User: The target is a STAS/SEC14 domain-containing protein from Maribacter.

Target sequence: MDIKFKRDQDFLYVDVVGSFDLDSFITLLRRIGSEDNDMIIIDATDLQGTDISYDIRYELVVAAKEYLNEETKYAVVWPPKDINNFIISNLNRFGVTIQIFPKLAKAKKWLLSLS

Starting binder sequence: NNKLENMGMPVPELIALGYRIMRRVSPFTMEMLHDMNEEEAKAVIKYLLEKNGLSASEEKLKKVVDTMYKAVKSGEL

The predicted pose of the binder on its target:
Amino acid sequence: MDIKFKRDQDFLYVDVVGSFDLDSFITLLRRIGSEDNDMIIIDATDLQGTDISYDIRYELVVAAKEYLNEETKYAVVWPPKDINNFIISNLNRFGVTIQIFPKLAKAKKWLLSLS
Amino acid sequence: NNKLENMGMPVPELIALGYRIMRRVSPFTMEMLHDMNEEEAKAVIKYLLEKNGLSASEEKLKKVVDTMYKAVKSGEL
């Protein structure tokens, strides 16, 4: 799993490519949770193996709750066929501002609407 | 925790072990389990049991998972 960071005036972009790996994704959550950015986009559009099981989703919720910053707004771009609201619903309930989208343009629009 | 030691245990002993494992689950995780639907909750419960050393045949494990799910939803856990 390969991760690239890019910044502009509004966003920290995190491009995630290759194949899904739980330990690598938890490391990513830890890294972005320490970032001092108001708006972060995690773009997994080209990530493979994105039909993840409920046990993996559970571990991601636990990690995100531990590491993500409650003051930051997160948008996740995920392959449309594999979008599931399990992670989002649990994290929103526990005070994390996060949403999932099928396309980058929608993620950007949503984040800007919160500002 | 030795998975092979659990494989021959009868269901009542596996249920007792399941309660011991689930009692140590964090309040955060227990709160999540309360809000999950049956399919989601049972998948996570199965994972938590296996991660913490409960090993059994598919048939026995299903019985333990079903029992833990009912205990979570009733508030016993």

Model: All structures and outcomes here are computed predictions, not measurements.

User: Does changing the binder's methionine 32 to glutamate and tyrosine 47 to arginine reduce its affinity for the target?

Model: Yes, predicted affinity falls, so the starting design remains the current lead. Binder Met32 nestles among the target's Tyr58, Val61, Phe86, Asn90 and Phe94. Binder Tyr47 lies against target Asp55, Tyr58 and Glu59, hydrogen bonding to the last. The variant cannot be placed reliably on the target. Burying a charge in the largely hydrophobic site around position 32 is probably costly, though either change could be responsible.

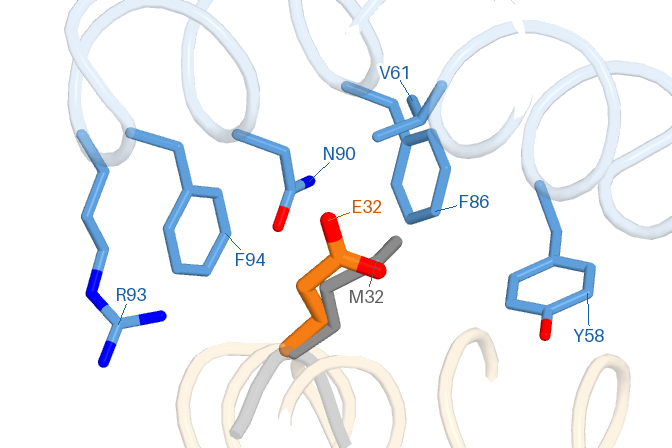
Methionine 32 to glutamate, overlaid on the lead's pose, with the old side chain gray, the new one orange and target residues, including Tyr58, Phe86 and Phe94, blue. These views use one predicted model apiece and draw its polar contacts as dashes; a bond that most other predictions lack is treated as absent in the text.

User: Does changing lysine 3 to glutamate and glycine 18 to alanine hurt binding?

Model: No, predicted binding is essentially unchanged, and neither change is kept. Neither binder position makes lasting contact with the target, before or after.

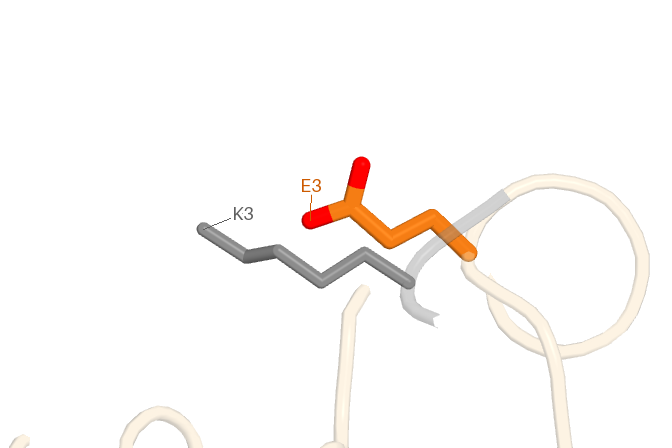
Lysine 3 to glutamate, with no target residue close enough to show.

User: Does changing tyrosine 47 to asparagine and lysine 51 to threonine strengthen binding?

Model: No, modelled binding gets weaker. In the current lead, both binder residues hold target Glu59, Tyr47 by a hydrogen bond and Lys51 by a salt bridge. The variant has no dependable binding position, plausibly because these shorter, neutral side chains give up both the ring's surface and the complementary charge.

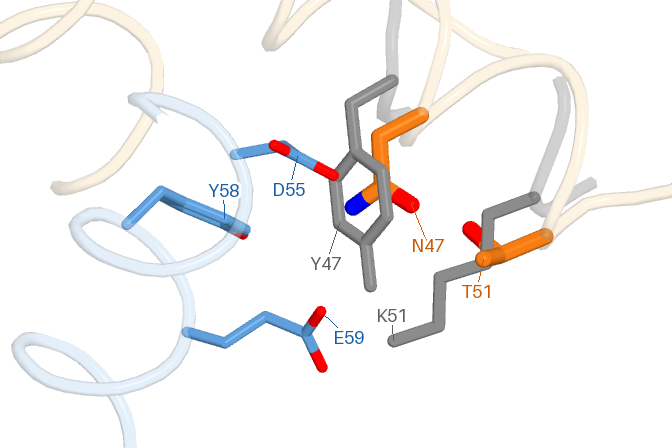
Tyrosine 47 to asparagine and lysine 51 to threonine, beside target Asp55, Tyr58 and Glu59.

User: Is the variant with glutamate 39 to aspartate and tyrosine 47 to asparagine better, worse or the same as the current lead?

Model: Worse, by prediction. Binder Glu39 originally rests on target Tyr54, and the new contacts are uncertain. Asn47 appears in a second weaker variant, which casts suspicion on losing the ring, although that change is not tested alone.

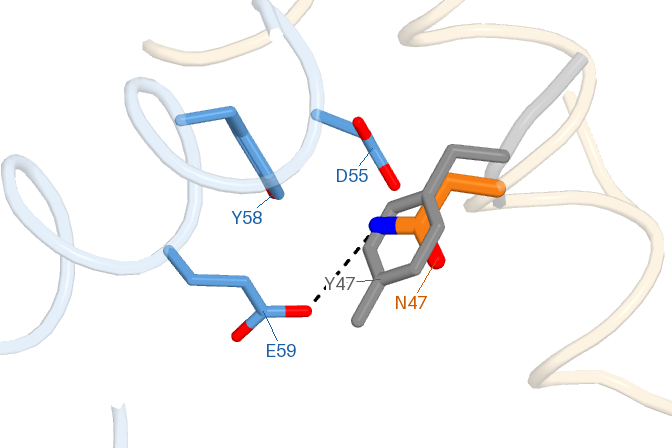
Tyrosine 47 to asparagine, near target Asp55, Tyr58 and Glu59.

User: Does changing methionine 32 to phenylalanine and methionine 36 to tyrosine reduce affinity?

Model: Yes, it reduces computed affinity. Both binder methionines touch target Phe86, Met32 from helix 3 and Met36 from the following loop. No convincing arrangement emerges for the variant. Rigid aromatic rings may fit poorly where flexible chains can mould to the surface.

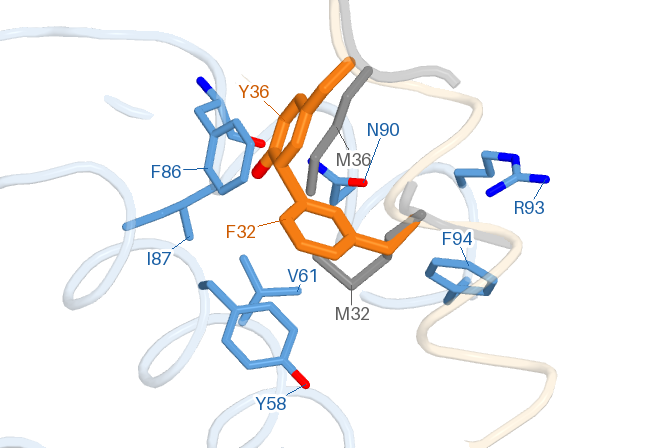
Methionine 32 to phenylalanine and methionine 36 to tyrosine, overlaid on the lead's pose near target Tyr58, Phe86, Asn90 and Phe94.

User: Does changing threonine 29 to tyrosine and tyrosine 47 to glycine hurt binding?

Model: Yes, it hurts predicted binding. Binder Thr29, in helix 3, touches target Tyr58 and hydrogen bonds to it. The variant's placement is unresolved, but a bulky Tyr29 could crowd that spot, while Gly47 removes a side chain and may destabilize helix 4.

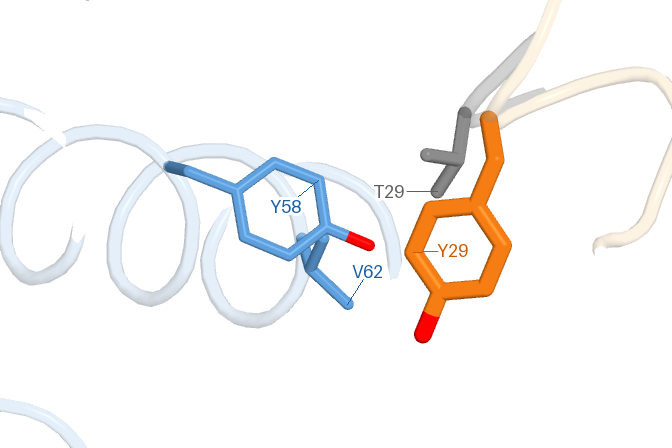
Threonine 29 to tyrosine, overlaid on the lead's pose beside target Tyr58 and Val62.

User: Does changing glutamate 39 to arginine and tyrosine 47 to glutamate strengthen binding?

Model: No, binding is expected to weaken. The new contacts cannot be assigned with confidence. Binder Glu47 would replace a ring with a negative charge beside the target's acidic Asp55 and Glu59, so repulsion is plausible. Binder Arg39 may also disturb the contact with target Tyr54.

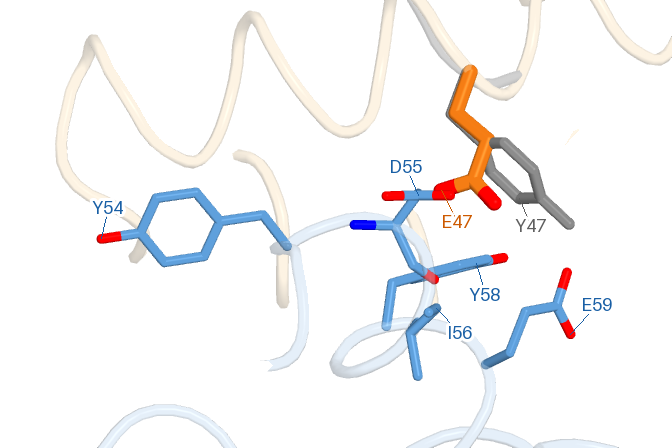
Tyrosine 47 to glutamate, overlaid on the lead's pose near target Tyr54, Asp55, Tyr58 and Glu59.

User: How does the variant with glutamate 31 to tryptophan and methionine 36 to phenylalanine compare with the current lead?

Model: It is predicted to bind worse. Binder Glu31 forms a salt bridge with target Arg93 and touches Phe94, while binder Met36 meets target Phe86. The variant settles into no clear position. Tryptophan cannot form that salt bridge, and either new ring might be too bulky.

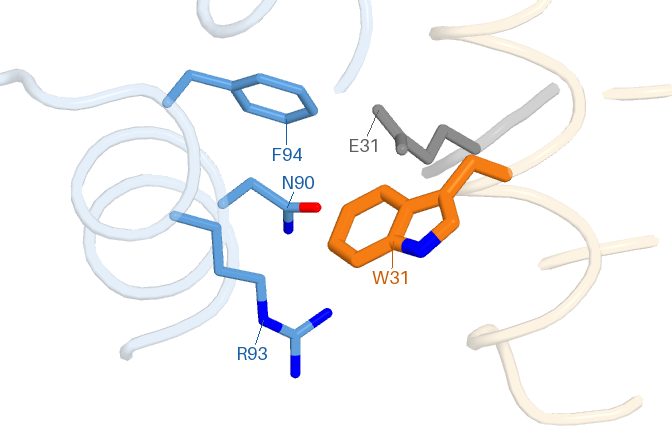
Glutamate 31 to tryptophan, near target Asn90, Arg93 and Phe94.

User: Does changing glutamate 39 to glutamine and glutamate 40 to asparagine reduce affinity?

Model: Yes, modelled affinity drops. Both glutamates, in binder helix 4, lean on target Tyr54, and Glu40 also reaches target Phe86. The shorter Asn40 may not span that gap, but without a trustworthy model of the complex this is tentative.

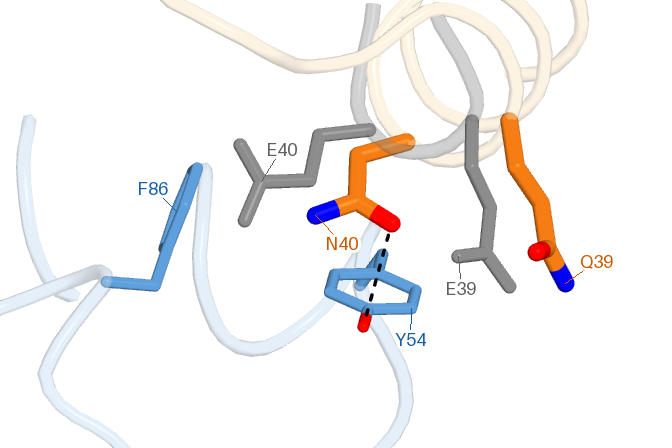
Glutamate 39 to glutamine and glutamate 40 to asparagine, beside target Tyr54 and Phe86.

User: Does changing glutamate 31 to tryptophan and valine 44 to methionine hurt binding?

Model: Yes, computed binding suffers. The variant's docking is uncertain. Binder Trp31 again forfeits the charge that pairs with target Arg93, and methionine may crowd the place where the binder's compact Val44 meets target Tyr58.

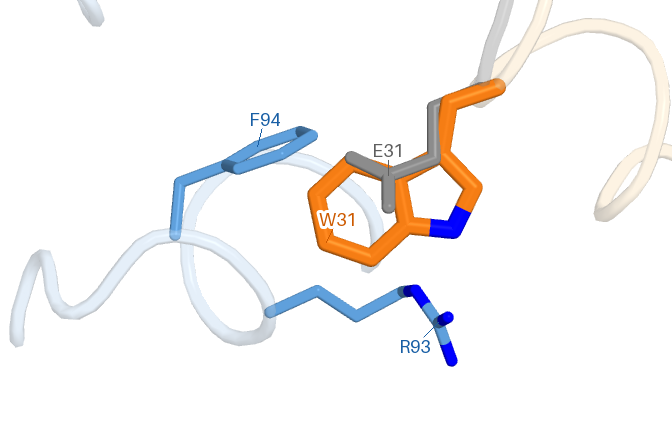
Glutamate 31 to tryptophan, beside target Arg93 and Phe94.

User: Does changing methionine 36 to leucine and lysine 62 to glutamate strengthen binding?

Model: No, predicted binding stays about the same, and the current lead stands. Binder Leu36 touches target Phe86 as methionine does, suggesting that a similarly sized aliphatic chain suffices. Binder position 62, in helix 5, has no persistent target contact with either charge.

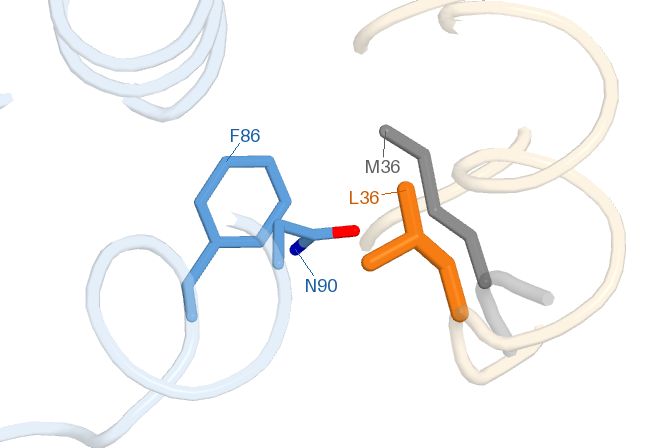
Methionine 36 to leucine, near target Phe86 and Asn90.

User: Is the variant with asparagine 2 to serine and lysine 3 to glutamate better, worse or the same?

Model: About the same, by prediction, so it is set aside. These residues sit at the binder's amino terminus and do not consistently engage the target in either form.

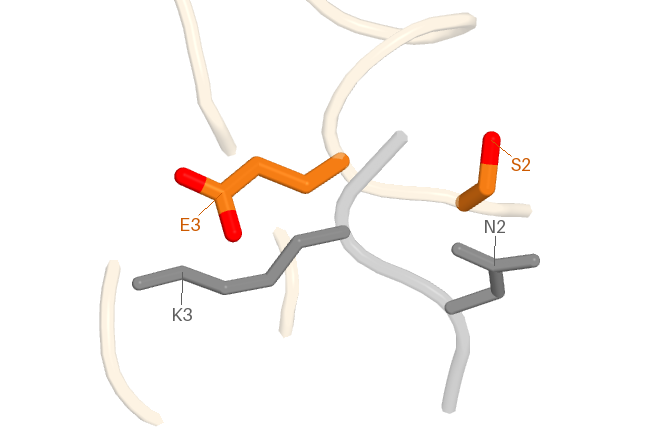
Asparagine 2 to serine and lysine 3 to glutamate, with no target residue nearby.

User: Does changing phenylalanine 28 to arginine and glutamate 40 to arginine reduce affinity?

Model: Yes, it lowers expected affinity. Binder Phe28, in helix 3, lies against target Val61, Val62, Lys65 and Phe94. The variant has no well-defined bound position. Arg28 might be repelled by target Lys65, and Arg40 might fit poorly against target Tyr54 and Phe86.

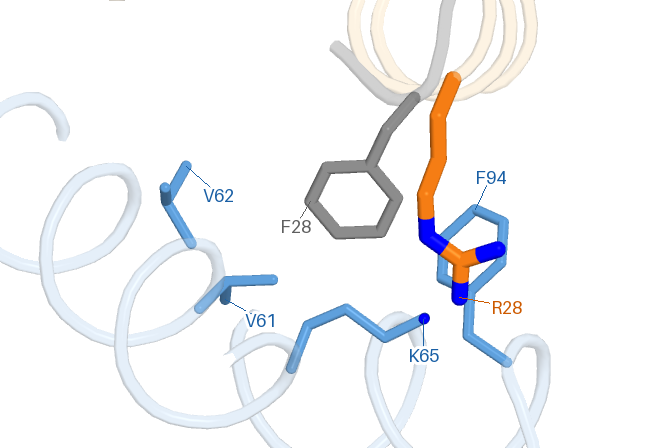
Phenylalanine 28 to arginine, overlaid on the lead's pose near target Val61, Val62, Lys65 and Phe94.

User: Does changing phenylalanine 28 to aspartate and tyrosine 47 to histidine hurt binding?

Model: No, it helps predicted binding, and this variant becomes the current lead. Binder Asp28 gives up target Val61 and Val62 but still touches Lys65 and Phe94, gaining a salt bridge to Lys65. Binder His47 preserves the contacts with target Asp55, Tyr58 and Glu59, including the hydrogen bond. The new charge pair may supply the gain while histidine's polar ring stands in for tyrosine, but their contributions cannot be separated.

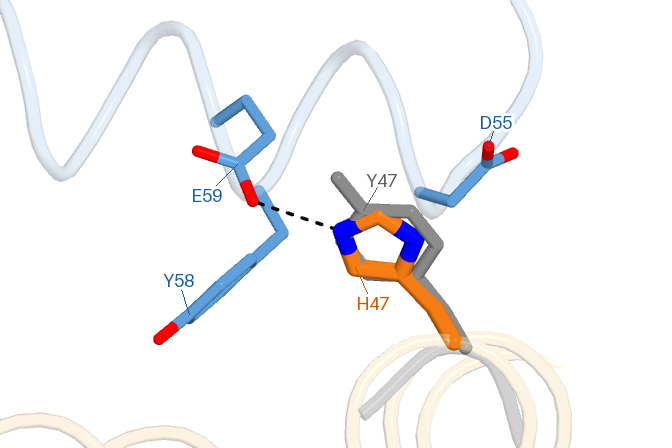
Tyrosine 47 to histidine, beside target Asp55, Tyr58 and Glu59.

User: Does changing aspartate 35 to histidine and glutamate 39 to valine strengthen binding?

Model: Yes, it greatly strengthens modelled binding, and both changes join the current lead. Binder His35, in helix 3, stays against target Arg93 but loses aspartate's salt bridge. Binder Val39 only grazes target Tyr54, where glutamate rests against it. These contacts do not explain so large a gain, and neither change can be credited alone.

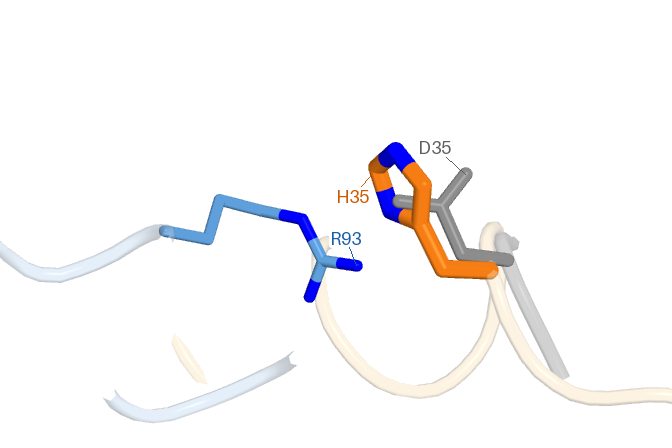
Aspartate 35 to histidine, beside target Arg93.

User: Is the variant with histidine 35 to arginine and glutamate 40 to aspartate better, worse or the same as the current lead?

Model: Far worse, by prediction. No reliable bound arrangement is found. Binder Arg35 would put a positive charge next to target Arg93, and binder Asp40, though still acidic, may be too short to reach across target Tyr54 and Phe86.

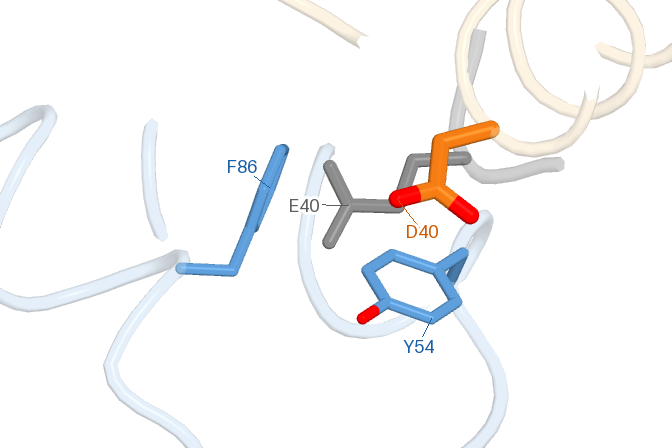
Glutamate 40 to aspartate, near target Tyr54 and Phe86.

User: Does changing glutamate 31 to aspartate and methionine 32 to phenylalanine reduce affinity?

Model: Yes, computed affinity falls sharply. In the current lead, binder Glu31 simply rests against target Arg93, whereas Asp31 forms a salt bridge with it and touches Phe94. Binder Phe32 keeps target Tyr58, Val61, Asn90 and Phe94 but trades Phe86 for Val62. Both variants carrying Phe32 fare worse, suggesting that the ring suits this site poorly, though neither isolates it.

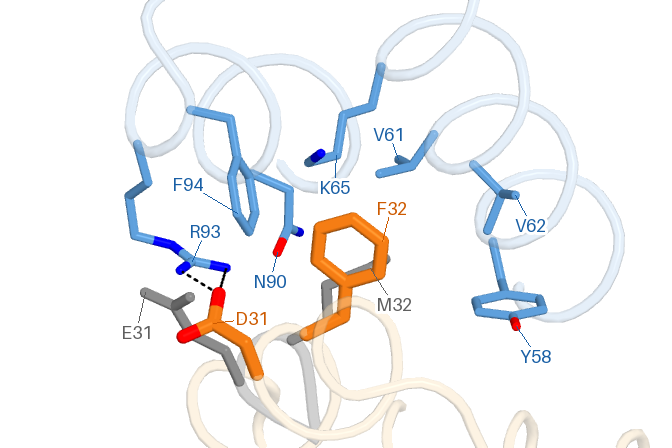
Glutamate 31 to aspartate and methionine 32 to phenylalanine, near target Tyr58, Val62, Arg93 and Phe94.

User: Does changing histidine 34 to arginine and alanine 56 to glycine hurt binding?

Model: No, predicted binding is essentially unchanged, so the current lead stays. Binder position 34 is in helix 3 and position 56 is in a loop, and neither holds a stable contact with the target before or after.

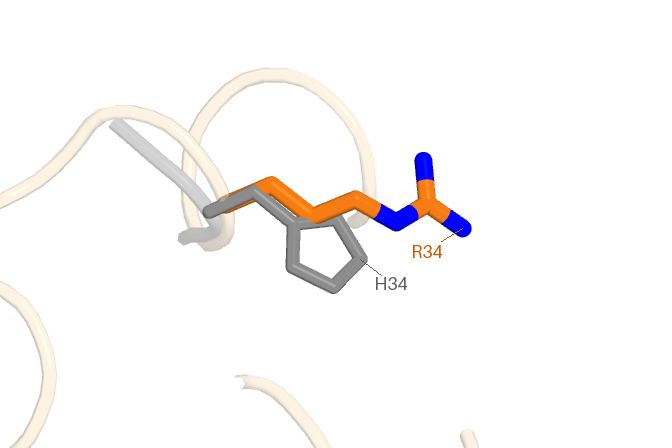
Histidine 34 to arginine, with no target residue close enough to show.

User: Which design is best overall?

Model: The one with Asp28, His35, Val39 and His47, which is predicted to bind far better than the start and has a confidently modelled interface.

Its sequence: NNKLENMGMPVPELIALGYRIMRRVSPDTMEMLHHMNEVEAKAVIKHLLEKNGLSASEEKLKKVVDTMYKAVKSGEL

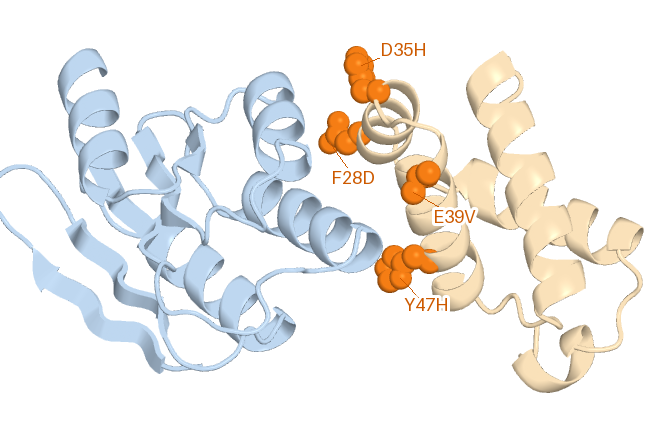
The whole final complex, with the target pale blue, the binder pale orange and side chains that differ from the start as orange spheres.

User: What does this target want from a binder?

Model: The predictions favor close coverage of the target's aromatic residues by binder helices 3 and 4. At the centre, a flexible, hydrophobic Met32 reaches target Tyr58, Phe86 and Phe94. Binder Thr29 hydrogen bonds to target Tyr58, with the binder's aliphatic Val44 and Leu48 alongside. Methionine or leucine at binder position 36 covers target Phe86, while the binder's long Glu40 and small Ala43 meet target Tyr54.

Around that centre, they favor complementary polar groups: binder Asp28 for target Lys65, and binder Lys51 plus a hydrogen-bonding ring at position 47, histidine or tyrosine, for target Glu59. Binder Glu31 and His35 lie against target Arg93, and His35 with Val39 is favored as a pair, for unclear reasons.

Because the changes come in pairs, the cautions are inferences. The predictions disfavor large rings at binder positions 29, 31, 32 and 36, a charge at 32, a shorter chain at 40, loss of the ring at 47, and arginine facing target Lys65 or Arg93.